The target is a bacterial TNase-like domain-containing protein, shown here as what may be a single domain of it, and the binder is a nanobody of 117 residues.

Target sequence: MKTVVLLILFYGLQVLANDDCKHDDKNFRCVKVTKIYDGDTITVDLPNVAPVFGKSLGVRIRGIDTAEIRGGSDCEKQSARTARKLVESMVRNAKRVDLLSVDRDKYFRLLANVKVDGKDLKETLLKNNLAVHYDGGTKQKVDWCKRLPASSEGLLDGN

Starting nanobody: QVQLVESGGGLVQAGDSLRLSCAASGRFSKKEAMGWFRQAPGKERERVASIDVKTDDTDYADSVKGRFTISRDNAKRTLYLQMNTLKPEDTAVYYCAAAFGIIQEYWGQGTQVTVSS

Backbone model:
Amino acid sequence: MKTVVLLILFYGLQVLANDDCKHDDKNFRCVKVTKIYDGDTITVDLPNVAPVFGKSLGVRIRGIDTAEIRGGSDCEKQSARTARKLVESMVRNAKRVDLLSVDRDKYFRLLANVKVDGKDLKETLLKNNLAVHYDGGTKQKVDWCKRLPASSEGLLDGN
Amino acid sequence: QVQLVESGGGLVQAGDSLRLSCAASGRFSKKEAMGWFRQAPGKERERVASIDVKTDDTDYADSVKGRFTISRDNAKRTLYLQMNTLKPEDTAVYYCAAAFGIIQEYWGQGTQVTVSS
């Protein structure tokens, strides 16, 4: 009876997904991305958390800096738009987004490692020359013209 | 549960000073930030000043640097905002906010500050 086998598989998948979405002291799993401001800043809702605490939370991606959307040079603005589009493409098709190693900073934002379907957003942005390493110190000057991706078409195709 | 109650708002003239207070009650968790935010009519709420409770590291919006000072009295569990050289553009509802733990964020009811020219 194929119907009985289908019901068993469906039930098993639901149990595994629910177990994977638990939050803990430092990790928020299965979050909903509601806004993408730029390449290193997003807004999320946390499932199964009272809305007063879990809704519209600002998240800064730990360990990187992307170009500013309102940057001064054309290269900076182009890098910023490309980084935002990359994040939008990854999130738009995502089945799972997790915030890991979460901290709160004095700007009332969450600081986190962001995983999208198991891929680290930080590493993806760095690999595409759309971010630089940043540890919270004095920002160094970045030549965004040298860092523009050779193929922004690949980013739009969701490589 | 944490409660935040602001006081010290009012109507003042440009150039005046005003000191806001925020009394915090309830149980704090570790690693918190506290701050002052404001919302002018028709504008989004903006951060004015903040302090990392653990390190005492402070930050100010550019529009208030050199004029406003955030401070704390730990014994009284009170946050202060000293506002000097007030301008009409400082007119807003001022909110005290505290972040406790990772996601818990608490807000006061707000106090009106009005600066006439």

The target site centres on V102 to F108, which runs from a strand through a loop and into another strand. It also takes in D25, K26, F28, L46, V49, the helical F53, L57 and L110.

None of these nanobodies has been made or assayed, so every structure and binding effect is a computed prediction. Residues are numbered sequentially along each chain, not by an antibody scheme. Each trial mutates the current lead, the best design so far. At first this is the starting nanobody, which has no reliably modelled position on the target.

## Trial 1

What do E32Y in CDR1 and T55E in CDR2 do?

Result: The variant is predicted to bind worse. One acid gives way to an aromatic ring and another appears in the neighbouring loop. Neither design docks convincingly, so contacts cannot explain the difference.

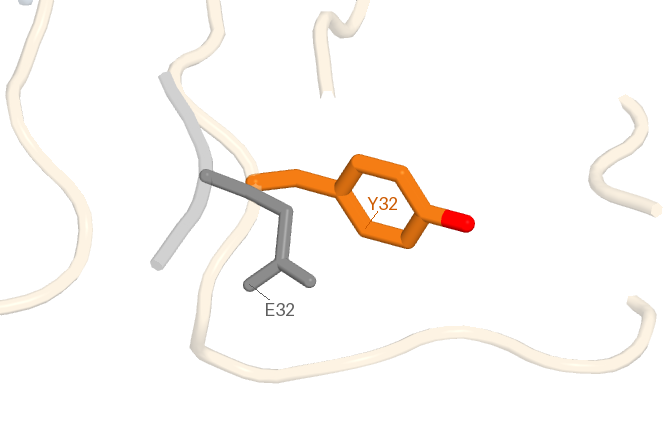
E32Y, with the old binder overlaid on the new pose, the old side chain gray and the new one orange; target residues, blue in these close-ups, are too distant to appear. Here and below, any dashes link polar atoms that lie close in one sampled model; the text counts only contacts that most of the models share.

## Trial 2

What if E32Y is paired with A33T, also in CDR1?

Result: The modelled interaction gets weaker. Threonine adds a branch and a hydroxyl next to the tyrosine, but the placement stays uncertain and neither mutation can be singled out.

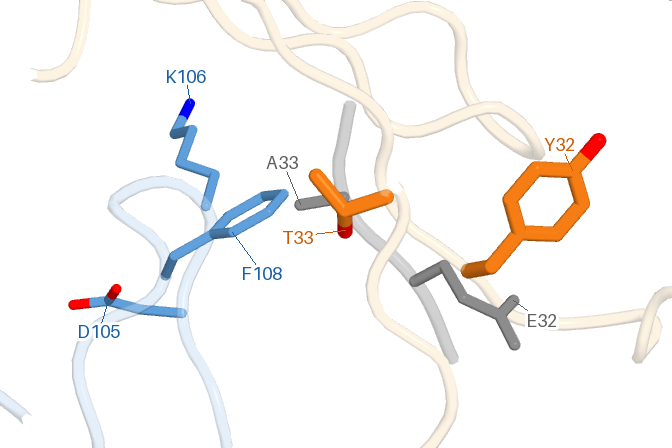
A33T and E32Y with target D105, K106 and F108.

## Trial 3

How does the nanobody fare with A33P in CDR1 and D59E in CDR2?

Result: It is predicted to bind worse. Proline restricts the backbone, and glutamate extends the same negative charge farther. There is no dependable pose to show which matters.

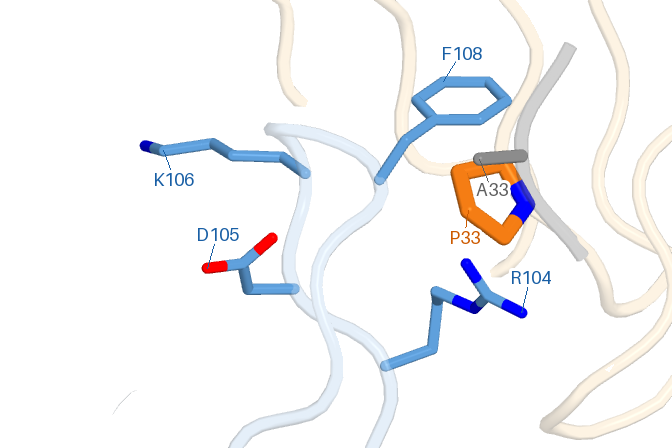
A33P with target R104, D105, K106 and F108.

## Trial 4

What comes of A99G and I103L in CDR3?

Result: Predicted binding weakens. Glycine drops a methyl group and frees the backbone, while leucine moves a hydrophobic branch outward. The interface remains too uncertain to supply a reason.

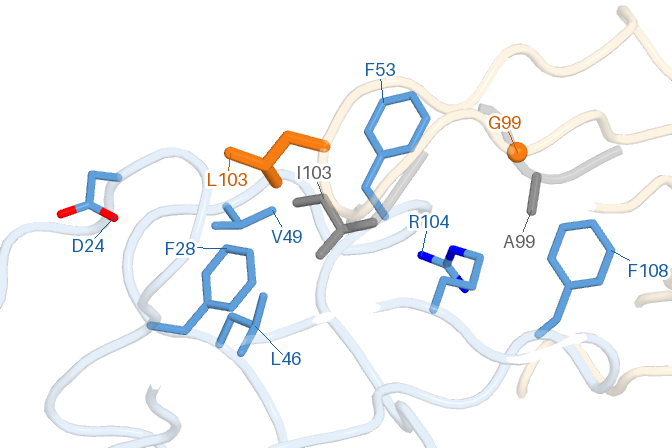
I103L and A99G with target residues including F28, L46, R104 and F108.

## Trial 5

What happens with A98V and I103F in CDR3?

Result: The modelled interaction gets weaker. Both mutations add hydrophobic bulk, yet no clear binding arrangement emerges.

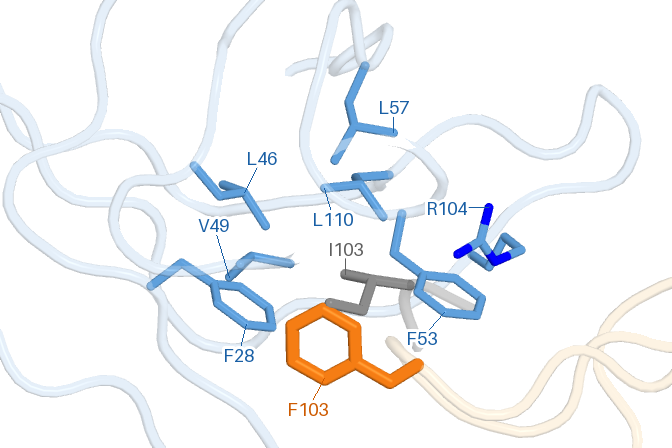
I103F with target residues including F28, L46, F53 and L57.

## Trial 6

What is the effect of D57K in CDR2 with I102L in CDR3?

Result: This pair is predicted to bind worse. It reverses one charge and reshapes a hydrophobic side chain, again without trustworthy contacts to interpret.

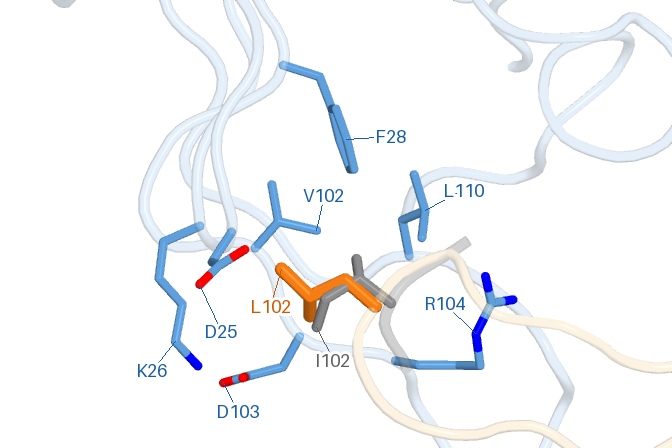
I102L with target residues including F28, V102, D103 and R104.

## Trial 7

How do D57W in CDR2 and Q104Y in CDR3 affect the design?

Result: The modelled interaction gets weaker. Large aromatic rings replace polar side chains, but the nanobody's position is still unresolved. The starting sequence remains the current lead.

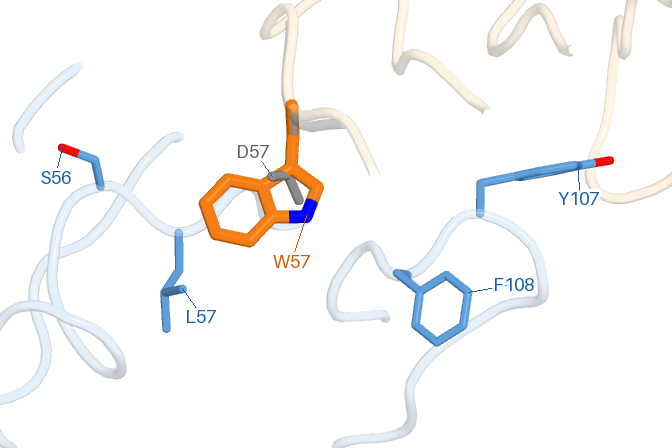
D57W, with the old binder overlaid on the new pose, and target S56, L57, Y107 and F108.

## Trial 8

What if E32Y in CDR1 is paired with D52L in CDR2?

Result: The variant is predicted to bind far better and becomes the current lead, carrying both mutations forward. The nanobody now has a well-defined pose. Its Y32 lies against target R104, and its L52 rests on target R104, D105 and K106.

Arginine and lysine have long hydrocarbon stems, which can suit a ring or a leucine despite their charged tips. Removing the acid at binder position 52 may also avoid repulsion from target D105. E32Y is in the weaker variants of trials 1 and 2, which points toward D52L or the combination, but D52L is never tried alone.

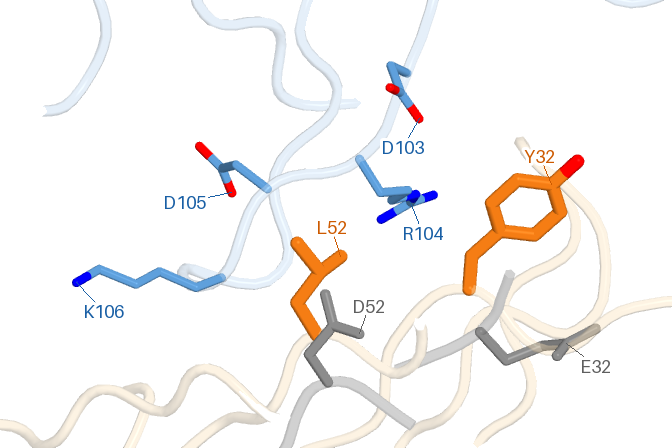
D52L and E32Y with target D103, R104, D105 and K106.

## Trial 9

What do D59S in CDR2 and I102V in CDR3 do?

Result: The modelled interaction gets stronger, and both mutations enter the current lead. Binder S59 touches target K106 and Y107, as the aspartate did. Binder V102 keeps the isoleucine's contacts with target F28, V102 and D103, along with its backbone hydrogen bond to target R104.

Elsewhere, binder K30 comes close to target K26, a like-charge pairing that would not normally help. The smaller side chains may fit more comfortably, but the contacts do not explain the gain.

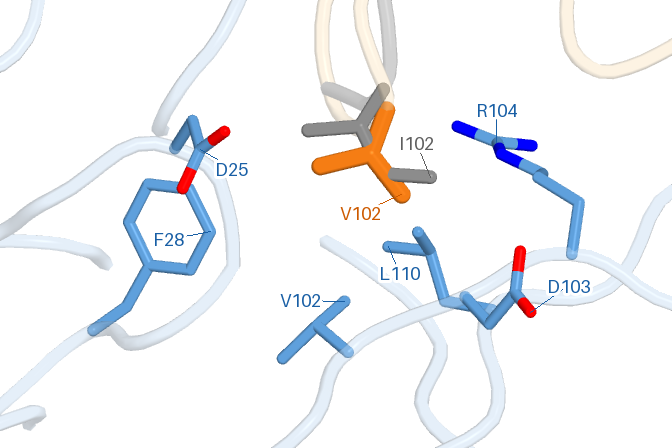
I102V with target residues including F28, V102, D103 and R104.

## Trial 10

What comes of S50R and D57Y in CDR2?

Result: The variant is predicted to bind far worse. In the current lead, binder S50 hydrogen-bonds to the backbone of target K106, and binder D57 lies against that same lysine. The variant has no dependable pose. Arginine may be too long for the serine's place, and the pair also makes the binder more positive beside a lysine.

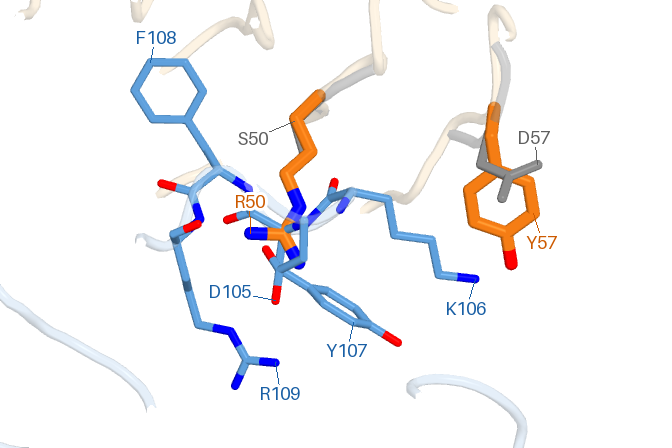
S50R and D57Y, overlaid on the earlier pose, with target residues including K106, Y107 and F108.

## Trial 11

How does the design fare with S50A in CDR2 and I103K in CDR3?

Result: The modelled interaction gets much weaker, and the docking becomes uncertain. Alanine lacks the hydroxyl that binder S50 offers the backbone of target K106. Binder I103 sits among target F28, L46, L57 and L110, an oily patch where lysine's charge would probably be costly. Either mutation could account for the loss.

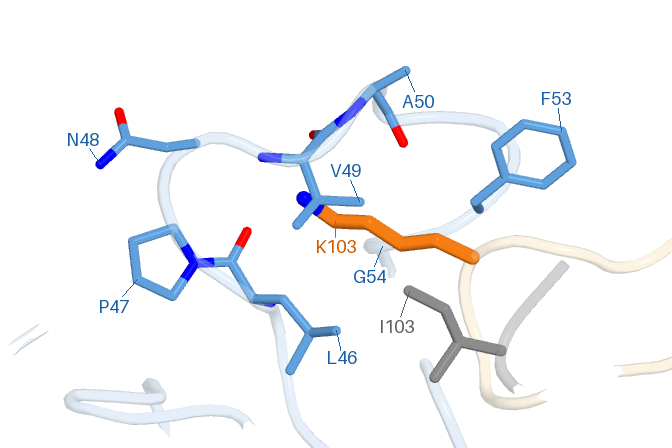
I103K, overlaid on the earlier pose, with target residues including L46, V49 and F53.

## Trial 12

What is the effect of I103D and Y106E in CDR3?

Result: Predicted binding falls sharply, with no reliable pose remaining. In the current lead, binder I103 fills the hydrophobic patch and binder Y106 leans on target F53. Acids are plausibly poor substitutes in both places, since they would give up water without finding a charged partner among those residues.

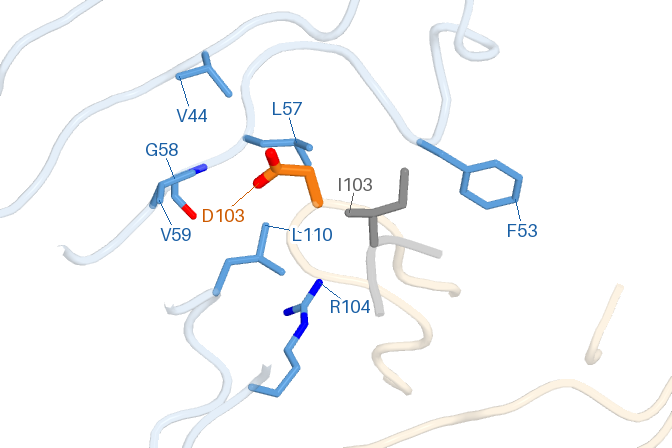
I103D, overlaid on the earlier pose, with target residues including F53, L57 and L110.

## Trial 13

What happens with G35R in CDR1 and K54H in CDR2?

Result: This pair is predicted to bind far worse, and its placement is unclear. Binder G35 only grazes target F108, but there may be no room there for arginine. Binder K54 forms a salt bridge with target D103, which the shorter, mostly neutral histidine is unlikely to preserve.

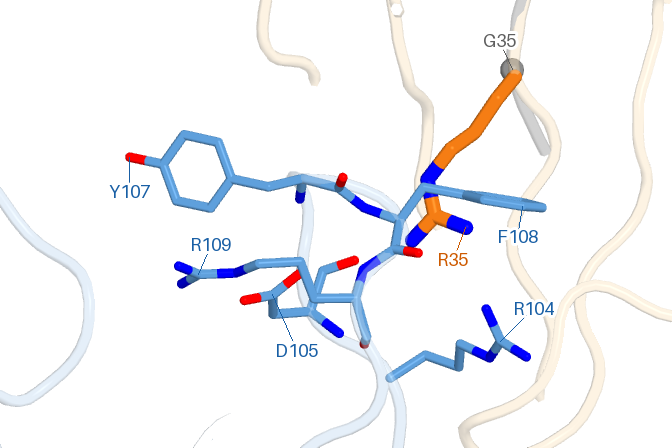
G35R, overlaid on the earlier pose, with target residues including R104, Y107 and F108.

## Trial 14

What do A99W and V102Y in CDR3 do?

Result: The modelled interaction gets far weaker. Binder A99 nestles against target R104 and F108, while binder V102 meets target F28, V102 and D103 and makes its backbone hydrogen bond to target R104. With the large rings the pose is no longer dependable, perhaps because they crowd the loop away from the target.

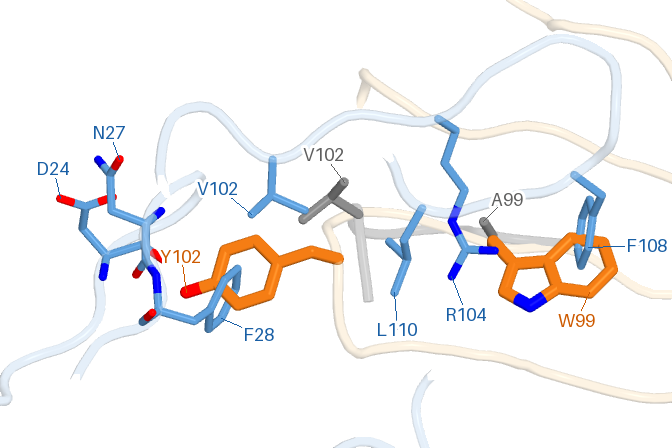
V102Y and A99W, overlaid on the earlier pose, with target residues including F28, V102, R104 and F108.

## Trial 15

What comes of S50T in CDR2 with I103L in CDR3?

Result: The variant is predicted to bind much worse, although it keeps a defined pose. Binder T50 retains the hydrogen bond to the backbone of target K106 and adds contact with target F108. Binder L103 still meets target F28 and L46 but no longer reaches L57 or L110.

Binder V102 also loses target D103, and binder Y106 leaves target F53. Relief of the like-charge approach between binder K30 and target K26 does not make up the predicted loss. Isoleucine's shape may be needed to seat CDR3, though the threonine could also shift the interface.

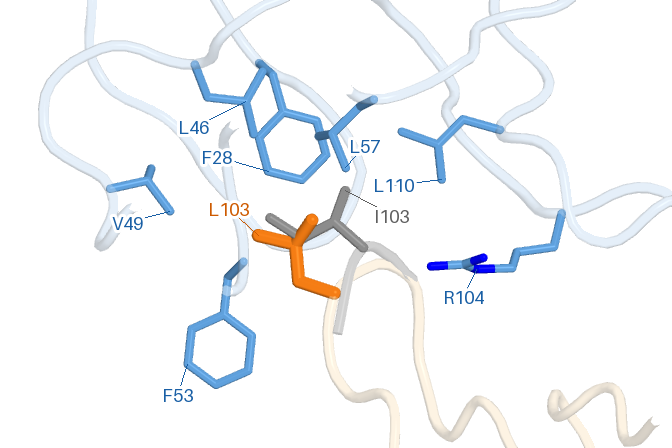
I103L with target residues including F28, L46, L57 and L110.

## Trial 16

How do K54S in CDR2 and A99G in CDR3 affect the design?

Result: The modelled interaction gets much weaker, and the nanobody loses its clear placement. Serine cannot make binder K54's salt bridge to target D103. Glycine removes the methyl group that binder A99 sets against target R104 and F108, and may loosen the loop. Their separate effects are unknown.

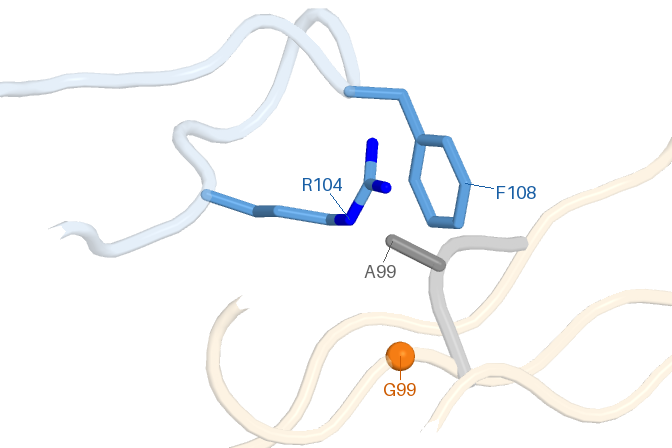
A99G with target R104 and F108.

## Trial 17

What happens with A33I in CDR1 and A99L in CDR3?

Result: The design is predicted to bind far worse. Both alanines touch target R104 and F108 in the current lead. Binder L99 keeps those partners, whereas binder I33 keeps only F108. Binder S50 gains contact with target F108, and binder K30 moves away from target K26.

Binder Y32 and L52, however, both lose target R104. The added bulk seems to disturb the fit around that arginine.

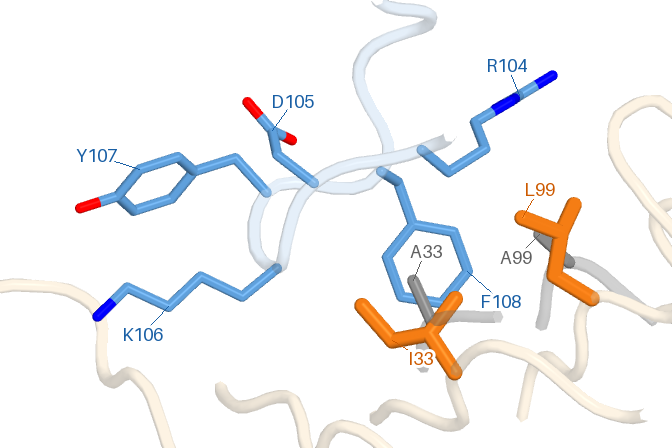
A33I and A99L with target residues R104 to F108.

## Trial 18

What is the effect of A33L in CDR1 with S59N in CDR2?

Result: The modelled interaction gets far weaker, leaving no trustworthy pose. Leucine may overfill binder A33's space beside target R104 and F108. Asparagine also enlarges binder S59, which lies against target K106 and Y107, so the cause is not isolated.

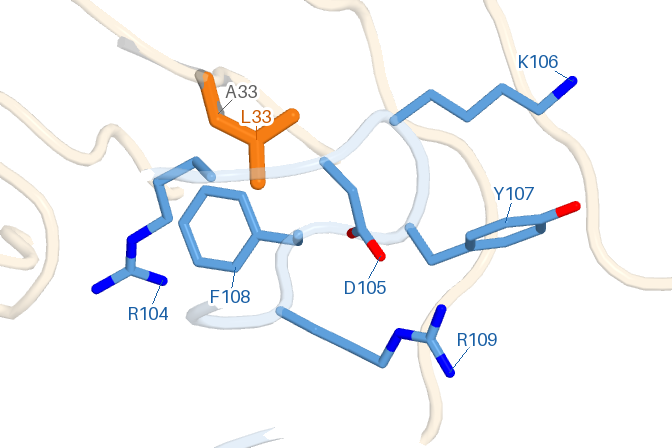
A33L, overlaid on the earlier pose, with target residues including R104, K106 and F108.

## What the target wants

The best design comes from trial 9 and carries E32Y, D52L, D59S and I102V. It is predicted to bind far better than the start, with a confidently modelled interface.

Final nanobody: QVQLVESGGGLVQAGDSLRLSCAASGRFSKKYAMGWFRQAPGKERERVASILVKTDDTSYADSVKGRFTISRDNAKRTLYLQMNTLKPEDTAVYYCAAAFGVIQEYWGQGTQVTVSS

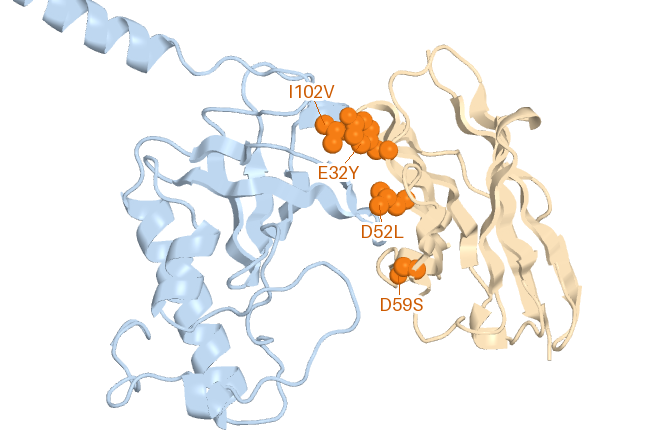
The final complex, with the target pale blue, the binder pale orange and the side chains that differ from the start as orange spheres.

Because the mutations come in pairs, preferences at single positions are inferences. The predictions favor a close fit around target R104 to F108. Binder Y32 and L52 give R104 an aromatic and an aliphatic neighbour, and binder E105 forms a salt bridge with it. Alanines at binder positions 33 and 99 fit against target R104 and F108, while binder F37, A97 and E105 also contact F108.

Along target K106 and Y107, the models favor serine at binder position 50 for the hydrogen bond to the target backbone, with binder D57, S59 and the framework R47 alongside. They also favor lysine at binder position 54, opposite target D103.

In CDR3, the preferred design has a compact valine at position 102 and isoleucine at 103, the latter meeting target F28, L46, L57 and L110. Binder Q104 and Y106 cover target F53.

The predictions argue against charges facing that hydrophobic patch, extra bulk at binder positions 33, 35, 50 and 99, glycine at 99, a large ring at 102, and loss of the lysine at 54. Even leucine for isoleucine at binder position 103 appears only in variants predicted to bind worse.